# Antibody Fv variants against a CobW C-terminal domain

Target, a CobW C-terminal domain-containing protein from Paracoccus methylarcula: MPVPARGHVPTPAPHGQFASLLLTPDGLVDAEGLAQALAGDPDITRAKGFVPTRTGLALLHVVGHRNSVEAATGDHPVGVVCIGLKGRLDPARLNRAMSDAEAAVRPVS

Starting Fv, heavy chain (HC) and light chain (LC): VH: EVQLQQSGAELVKPGASVKLSCTASGFILINYIIHWVKQRPEQGLEWIGRIKPHNGDTKYDPKFQGKATITADTSSNAAYLQLSSLTSEDTAVYFCARLQYESAYWGQGTLVTVSS VL: DIVLTQSPASLAVSLGQRATISCRASESVSDGDASLIHWYQQKPGQPPKLLIYRASNLYSGIPTRFSGSGSRTDFTLTINPVEADDVATYYCQQHYRPPYAFGGGTKLEIK

A model of the two together, with the target as the first chain:
């Protein structure tokens, strides 16, 4: 079986396929809190993206139950792509996770 | 190269509607938030609203609620501003913009003239 | 809604001098180190051009004679020294929460 060329990966069938959901903020985000919430979500396989924070732009990365948040700069798409099984990603719950992370920014450290 | 290409000038009658387009090149619209901004002749900038193209979510300045409708079509990589019930107060240049945390890109603007 | 008040409305400055433009927000637009105020330059017939993002960060390709400062509710754009190419209208915008309002603008002229 030949190795597929770059960008020539067949689209998975609808049943049992992975889906993605993009979460976008309107303001600053508690990136650590969001990463922990997404890593704790059983319906999320992976999540990745850039969010604005109190200390600058951050790259959020979730794989399984592991998460990381690291500083970033530059012109990146802002938002977190969440990946999970089709039909299992709940937009309302995941958008609430983003809204909760936005509300959590207010603490001054 | 990131660009926002806006549709051409419009001359419309009071009471009509108009739909303006903003086509993205050099980036994929679904990944970004698109804003619309109004500027009347010799006046300042007024934020109209923004759309999240991936889910169609919109927010508007209250003074444009009912006047403006922002939509997006990810298959054509474009966002749209529809203005309804046009009056002379709607005569302005309308900009679309990709406004981000550390960058901003603006379309060239579309002049809408409301005249009888 | 957050209101941004710019002053002065217009400003005439001699070439080589300092121009100072104020933007005051009706409520804080800052959390931690982040102040969500952006500064734009607009010349007639052109779209706005980003100068300063998040109050004090110079955008790529913008001359170092432009600088921004301030926090919470009080912000300043400084042009020093002013050059002929700086004749324009300057706007602040807050990106803290919608509606993402602009200030009323400040016209800069050379006297």
């Amino acid at each position: 079986m030949p190795v597929p060329a770059r960008g020539h990966v067949p689209t998975p069938a609808p049943h049992g396929q992975f889906a993605s959901l993009l979460l976008t903020p309107d303001g600053l985000v508690d990136a650590e809190g969001l990463a922990q919430a997404l890593a704790g979500d059983p319906d999320i396989t992976r999540a990745k993206g850039f969010v604005p924070t109190r200390t600058g732009l951050a790259l959020l990365h979730v794989v399984g139950h592991r998460n990381s948040v690291e500083a970033a700069t530059g012109d990146h798409p802002v938002g977190v792509v969440c990946i999970g099984l089709k039909g299992r990603l709940d937009p309302a719950r995941l958008n609430r996770a983003m809204s909760d992370a936005e509300a959590a920014v207010r603490p001054v450290s | 190269e990131v660009q926002l290409q806006q549709s051409g000038a419009e001359l419309v009658k009071p009471g009509a509607s108009v739909k303006l387009s903003c086509t993205a090149s050099g980036f994929i619209l679904i990944n970004y938030i698109i804003h619309w901004v109004k500027q009347r002749p010799e006046q300042g900038l007024e934020w109209i609203g923004r759309i999240k193209p991936h889910n169609g979510d919109t927010k508007y300045d209250p003074k444009f609620q009912g006047k403006a409708t922002i939509t997006a079509d990810t298959s054509s990589n474009a966002a749209y501003l529809q203005l309804s019930s046009l009056t002379s107060e709607d005569t302005a240049v309308y900009f679309c913009a990709r406004l981000q945390y550390e960058s901003a890109y603006w379309g060239q603007g579309t002049l809408v003239t409301v005249s009888s | 809604d957050i209101v941004l008040t710019q002053s002065p409305a217009s400003l005439a400055v001699s070439l080589g001098q300092r121009a100072t433009i104020s933007c005051r927000a009706s409520e804080s637009v800052s959390d931690g180190d982040a102040s969500l105020i952006h500064w734009y330059q607009q010349k007639p017939g052109q779209p706005p051009k980003l100068l300063i993002y998040r109050a004090s960060n110079l955008y790529s390709g913008i001359p170092t004679r432009f600088s921004g400062s301030g926090s919470r509710t009080d912000f300043t754009l400084t042009i020093n020294p002013v050059e002929a190419d700086d004749v324009a209208t300057y706007y602040c915008q807050q990106h803290y929460r919608p509606p993402y309002a602009f200030g009323g603008g400040t016209k800069l002229e050379i006297k």

The site is mostly loops, around target Thr24–Leu28, Thr53–Gly56, Ala72–Gly79 and Arg106–Pro107. Numbering is sequential along each chain. All structures and binding effects are computed, not measured. Each variant is compared with the parent, the best design so far.

## Glycine in place of HC Arg98

HC Arg98 forms a salt bridge with target Asp75. Glycine here seems highly unfavorable to predicted binding. No reliable pose emerges, suggesting that the charge pair helps anchor the Fv.

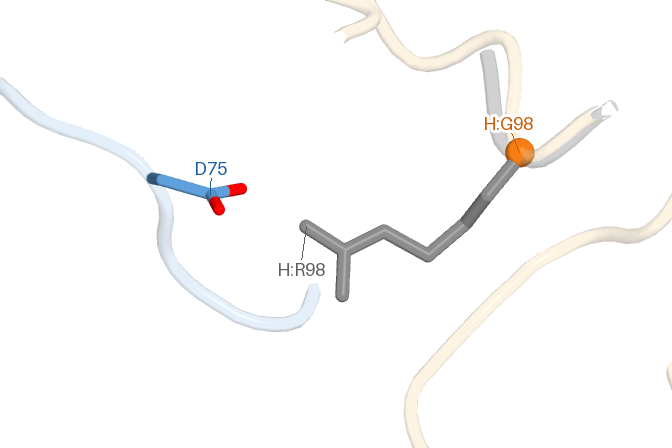
Glycine in place of HC Arg98, overlaid on the parent's pose near target Asp75, with the old side chain gray, the new orange and the target blue. Each close-up shows one of several predicted models, with close polar atoms joined by dashes; the description keeps to bonds found in a majority of the models.

## Arginine in place of HC Ser103

Consider HC Ser103, which packs against and hydrogen-bonds to target Asp75. Arginine hurts predicted binding. It keeps the packing but forms neither a hydrogen bond nor a salt bridge, so a small hydroxyl probably fits better.

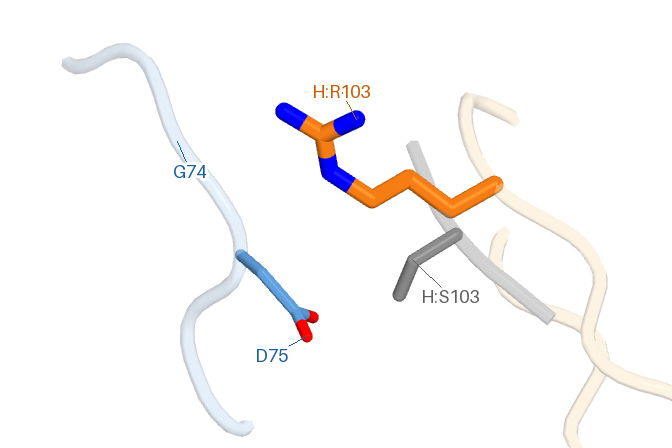
Arginine in place of HC Ser103, with target Gly74 and Asp75.

## Serine in place of LC Gly32

LC Gly32 only grazes target Arg54. If we introduce serine, we expect much looser binding. The complex has no dependable pose. Contacts do not explain this, though the loop may need glycine's backbone freedom.

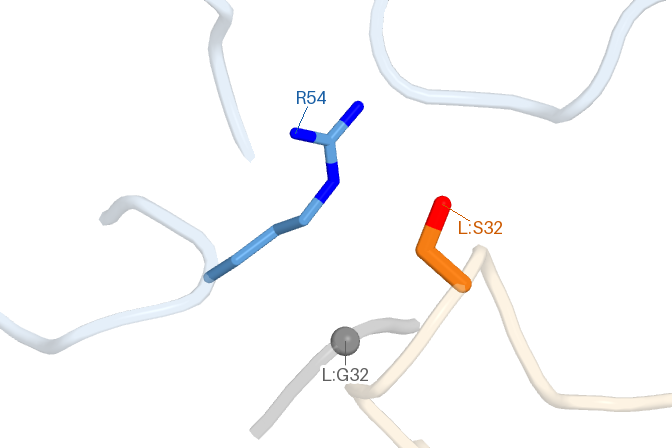
Serine in place of LC Gly32, with target Arg54.

## Arginine in place of HC Asn31

HC Asn31 brushes target Leu22, Pro77 and Val78. Arginine appears favorable to predicted binding, and this variant becomes the parent. It packs on target Pro77, probably thanks to its longer reach, while HC Gln100 gains a hydrogen bond to the target Val78 backbone.

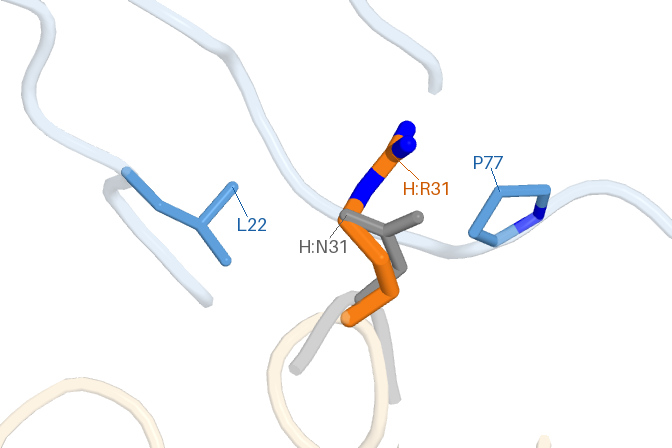
Arginine in place of HC Asn31, with target Leu22 and Pro77.

## Arginine in place of HC Tyr32

Take HC Tyr32, which rests on target Pro77. Arginine leaves predicted binding about the same, and the parent stays. It retains that packing, salt-bridges to target Asp75 and bonds to the Asp75 and His76 backbone. HC Lys59 loses its salt bridge to target Asp26, however, perhaps offsetting the gains.

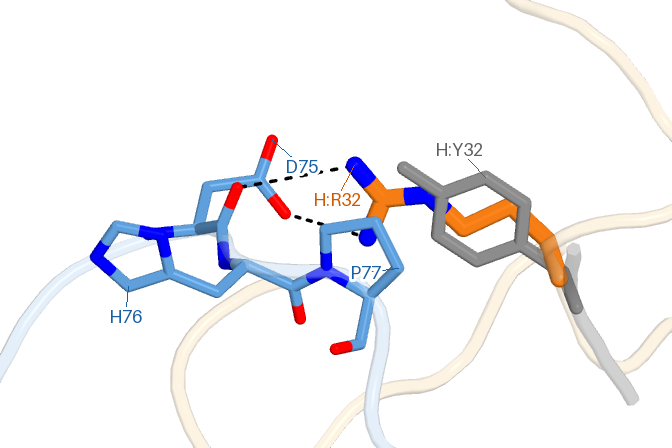
Arginine in place of HC Tyr32, with target Asp75, His76 and Pro77.

## Asparagine in place of HC Lys52 and HC Arg98

HC Lys52 packs against and hydrogen-bonds to target Thr24 and pairs with Asp26, while HC Arg98 pairs with target Asp75. With asparagine at both, we expect far weaker binding. HC Asn52 keeps only a hydrogen bond to target Thr24, and HC Asn98 makes no lasting contact. The lost salt bridges are likely causes, in unknown shares.

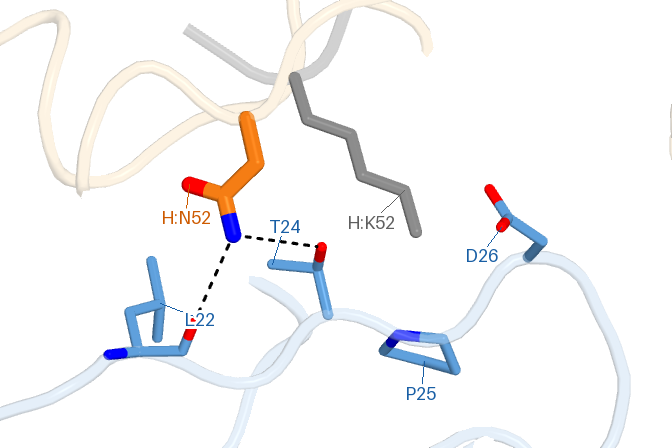
Asparagine in place of HC Lys52, with target Leu22, Thr24, Pro25 and Asp26.

## Alanine in place of LC Pro98

LC Pro98 lies just within reach of target Asp26. Alanine seems inconsequential for predicted binding, and the parent is retained. The faint contact disappears, so it probably contributes little.

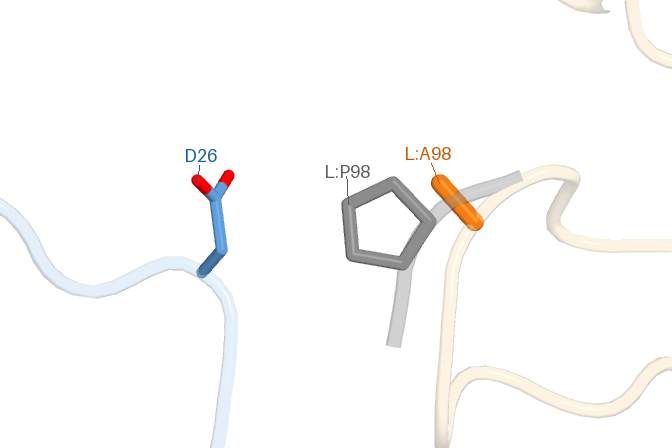
Alanine in place of LC Pro98, with target Asp26.

## Tryptophan in place of LC Gly32

Let's return to LC Gly32, at the fringe of target Arg54. Tryptophan hurts predicted binding. It packs on target Arg54 and Pro107 and bonds to the Val105 backbone, but HC Tyr101 leaves target Thr53, Gly56 and Leu57. As with serine, losing glycine may distort the fit.

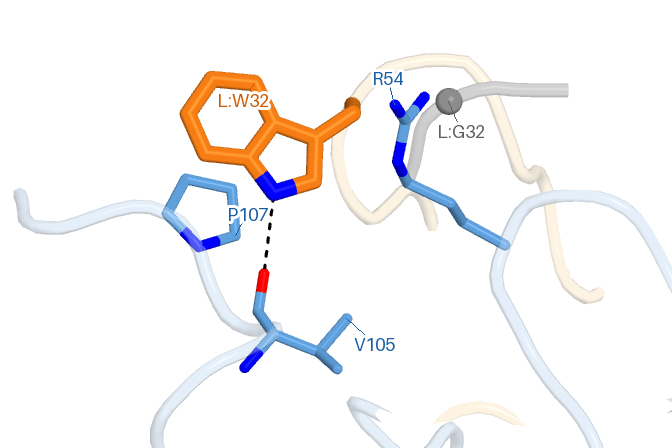
Tryptophan in place of LC Gly32, with target Arg54, Val105 and Pro107.

## Glycine in place of HC Tyr101

HC Tyr101 nestles against target Leu28, Pro52, Gly56 and Leu57 and hydrogen-bonds to the Thr53 backbone. If we introduce glycine, modelled binding is far looser. No stable contact remains here and neighboring bonds vanish, suggesting that the ring is a hydrophobic anchor.

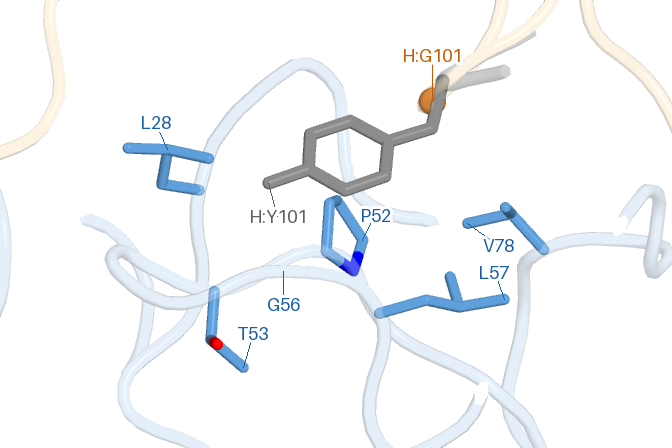
Glycine in place of HC Tyr101, with target Leu28, Pro52, Thr53, Gly56, Leu57 and Val78.

## Histidine in place of LC Ala34

LC Ala34 packs on target Leu28 and Arg54 and shares a backbone hydrogen bond with the latter. Histidine looks strongly unfavorable to predicted binding. It packs and bonds along target Arg54–Gly56, but HC Tyr101 loses target Leu28 and Thr53. The larger side chain probably crowds the tyrosine.

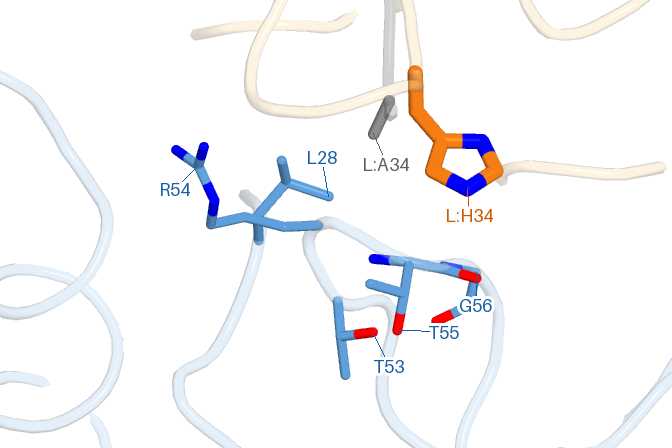
Histidine in place of LC Ala34, with target Leu28 and Thr53–Gly56.

## Leucine in place of HC Arg31

Consider HC Arg31, which lies against target Pro77. Leucine weakens predicted binding. Like the original asparagine, it only skims target Leu22, Pro77 and Val78, suggesting that reach matters more than hydrophobicity.

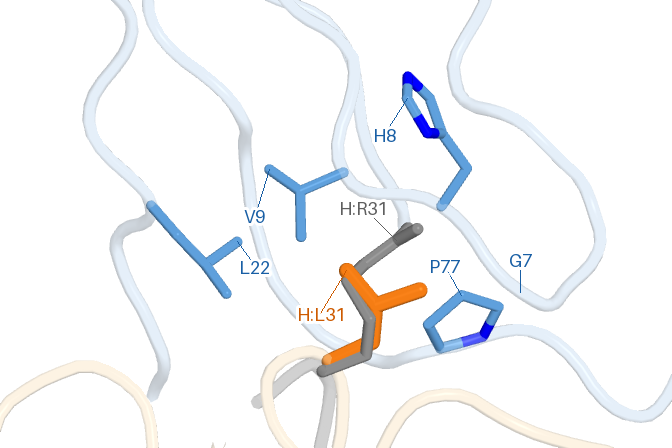
Leucine in place of HC Arg31, with target residues including Leu22 and Pro77.

## Leucine in place of HC Lys52

HC Lys52 engages target Thr24 and Asp26. If we introduce leucine, we expect much looser binding. Packing on target Thr24 survives, but the hydrogen bonds and salt bridge go, so lysine's charged tip appears to be what counts.

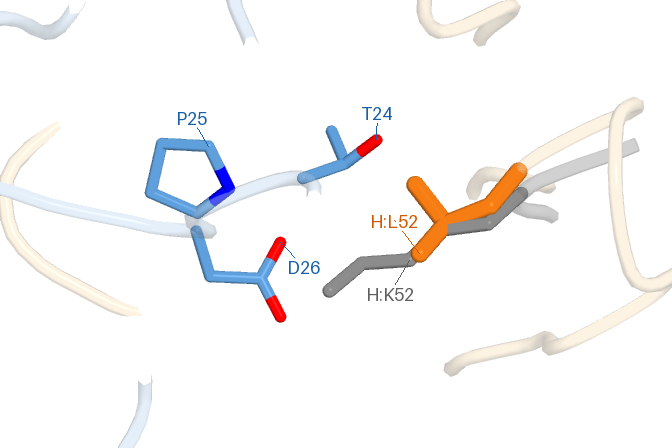
Leucine in place of HC Lys52, with target Thr24, Pro25 and Asp26.

## Serine in place of HC Tyr32, valine in place of LC Tyr96

HC Tyr32 packs on target Pro77, and LC Tyr96 on target Arg106. Together, serine and valine seem highly unfavorable to predicted binding. Serine holds no contact, and valine merely brushes target Asp26, Gly27 and Arg106. Lost aromatic packing at either position could be responsible.

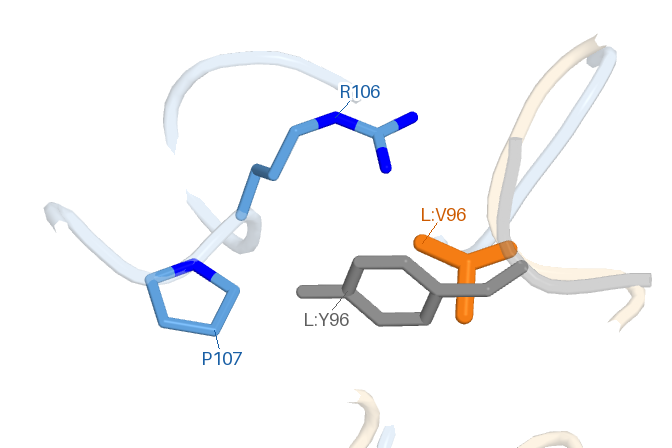
Valine in place of LC Tyr96, with target Arg106 and Pro107.

## Serine in place of HC Arg31, aspartate in place of HC His54

Take HC Arg31, on target Pro77, and HC His54, which packs on target Leu22 and Thr24 and bonds to the Leu22 backbone. Serine and aspartate together hurt predicted binding greatly. Serine only grazes the target, and aspartate keeps just the Leu22 packing. Either shorter side chain may be the cause.

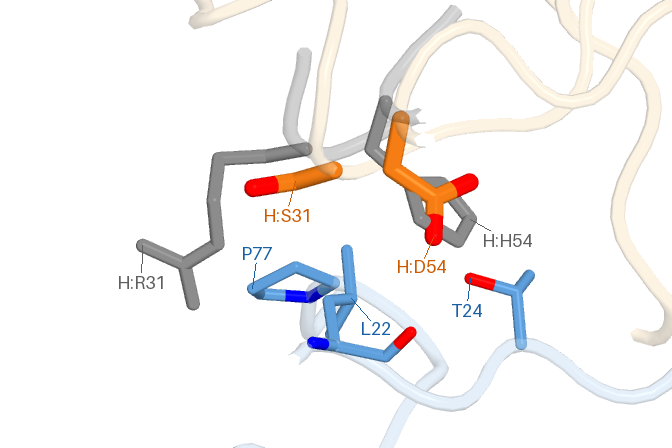
Serine in place of HC Arg31 and aspartate in place of HC His54, with target Leu22, Thr24 and Pro77.

## Phenylalanine in place of HC Tyr32, alanine in place of LC Pro98

HC Tyr32 rests on target Pro77, and LC Pro98 grazes target Asp26. If we introduce phenylalanine and alanine, predicted binding tightens, and both carry forward. The ring stays on target Pro77, while alanine has no steady contact. Alanine alone is neutral, which points to phenylalanine or the combination, though the contacts offer no clear reason.

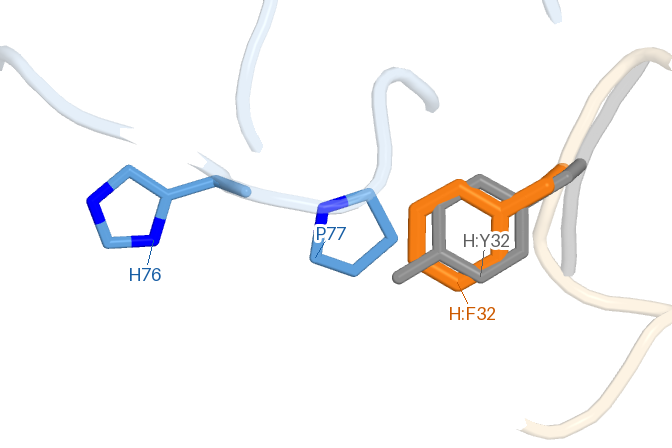
Phenylalanine in place of HC Tyr32, with target His76 and Pro77.

## Aspartate in place of HC Gln100

HC Gln100 hydrogen-bonds to the backbone of target His76. Aspartate appears strongly unfavorable to predicted binding. It loses that bond and brings a negative charge near target Asp75, which probably repels it.

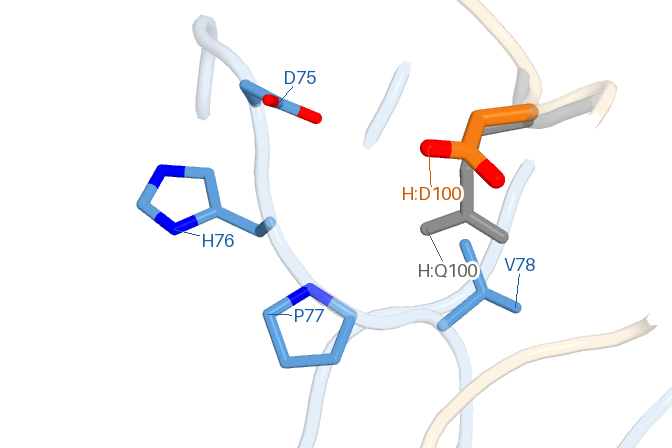
Aspartate in place of HC Gln100, with target Asp75–Val78.

## Asparagine in place of LC Asp31

Let's look at LC Asp31, which packs on target Leu28, Val105 and Pro107. Asparagine helps predicted binding and is kept. It packs on target Leu28, Arg54 and Pro107 and hydrogen-bonds to the Val105 backbone. Its neutral amide can donate that bond and probably suits these largely nonpolar neighbors better.

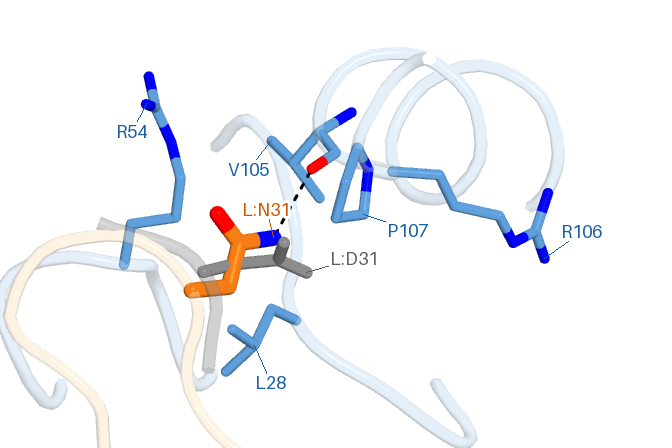
Asparagine in place of LC Asp31, with target Leu28, Arg54 and Val105–Pro107.

## The resulting design

The best design carries HC Arg31, HC Phe32, LC Asn31 and LC Ala98. It has a confidently modelled interface and is predicted to bind far better than the starting Fv.

Final sequence: VH: EVQLQQSGAELVKPGASVKLSCTASGFILIRFIIHWVKQRPEQGLEWIGRIKPHNGDTKYDPKFQGKATITADTSSNAAYLQLSSLTSEDTAVYFCARLQYESAYWGQGTLVTVSS VL: DIVLTQSPASLAVSLGQRATISCRASESVSNGDASLIHWYQQKPGQPPKLLIYRASNLYSGIPTRFSGSGSRTDFTLTINPVEADDVATYYCQQHYRAPYAFGGGTKLEIK

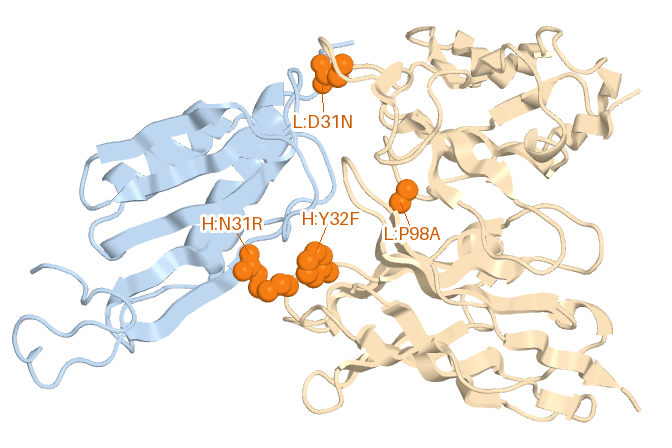
The final complex, with the target pale blue, the Fv pale orange and the changed side chains as orange spheres.

## What this target wants from a binder

The predictions favor positive charges facing the target's aspartates: HC Lys52 at Asp26, alongside the untested HC Arg50 and Lys59, and HC Arg98 at Asp75. Near the latter, they prefer neutral hydrogen-bonding side chains, HC Gln100 and Ser103.

They also favor packing: HC Tyr101 against target Leu28, Pro52 and Leu57, and a long arginine at HC 31 with phenylalanine at HC 32 over target Pro77. The LC loop beside target Arg54 does best with an amide at 31, glycine at 32 and a small residue at 34.

They argue against removing the anchoring charges or ring, adding an acid near target Asp75, and gaining contacts through bulk that disturbs HC Tyr101.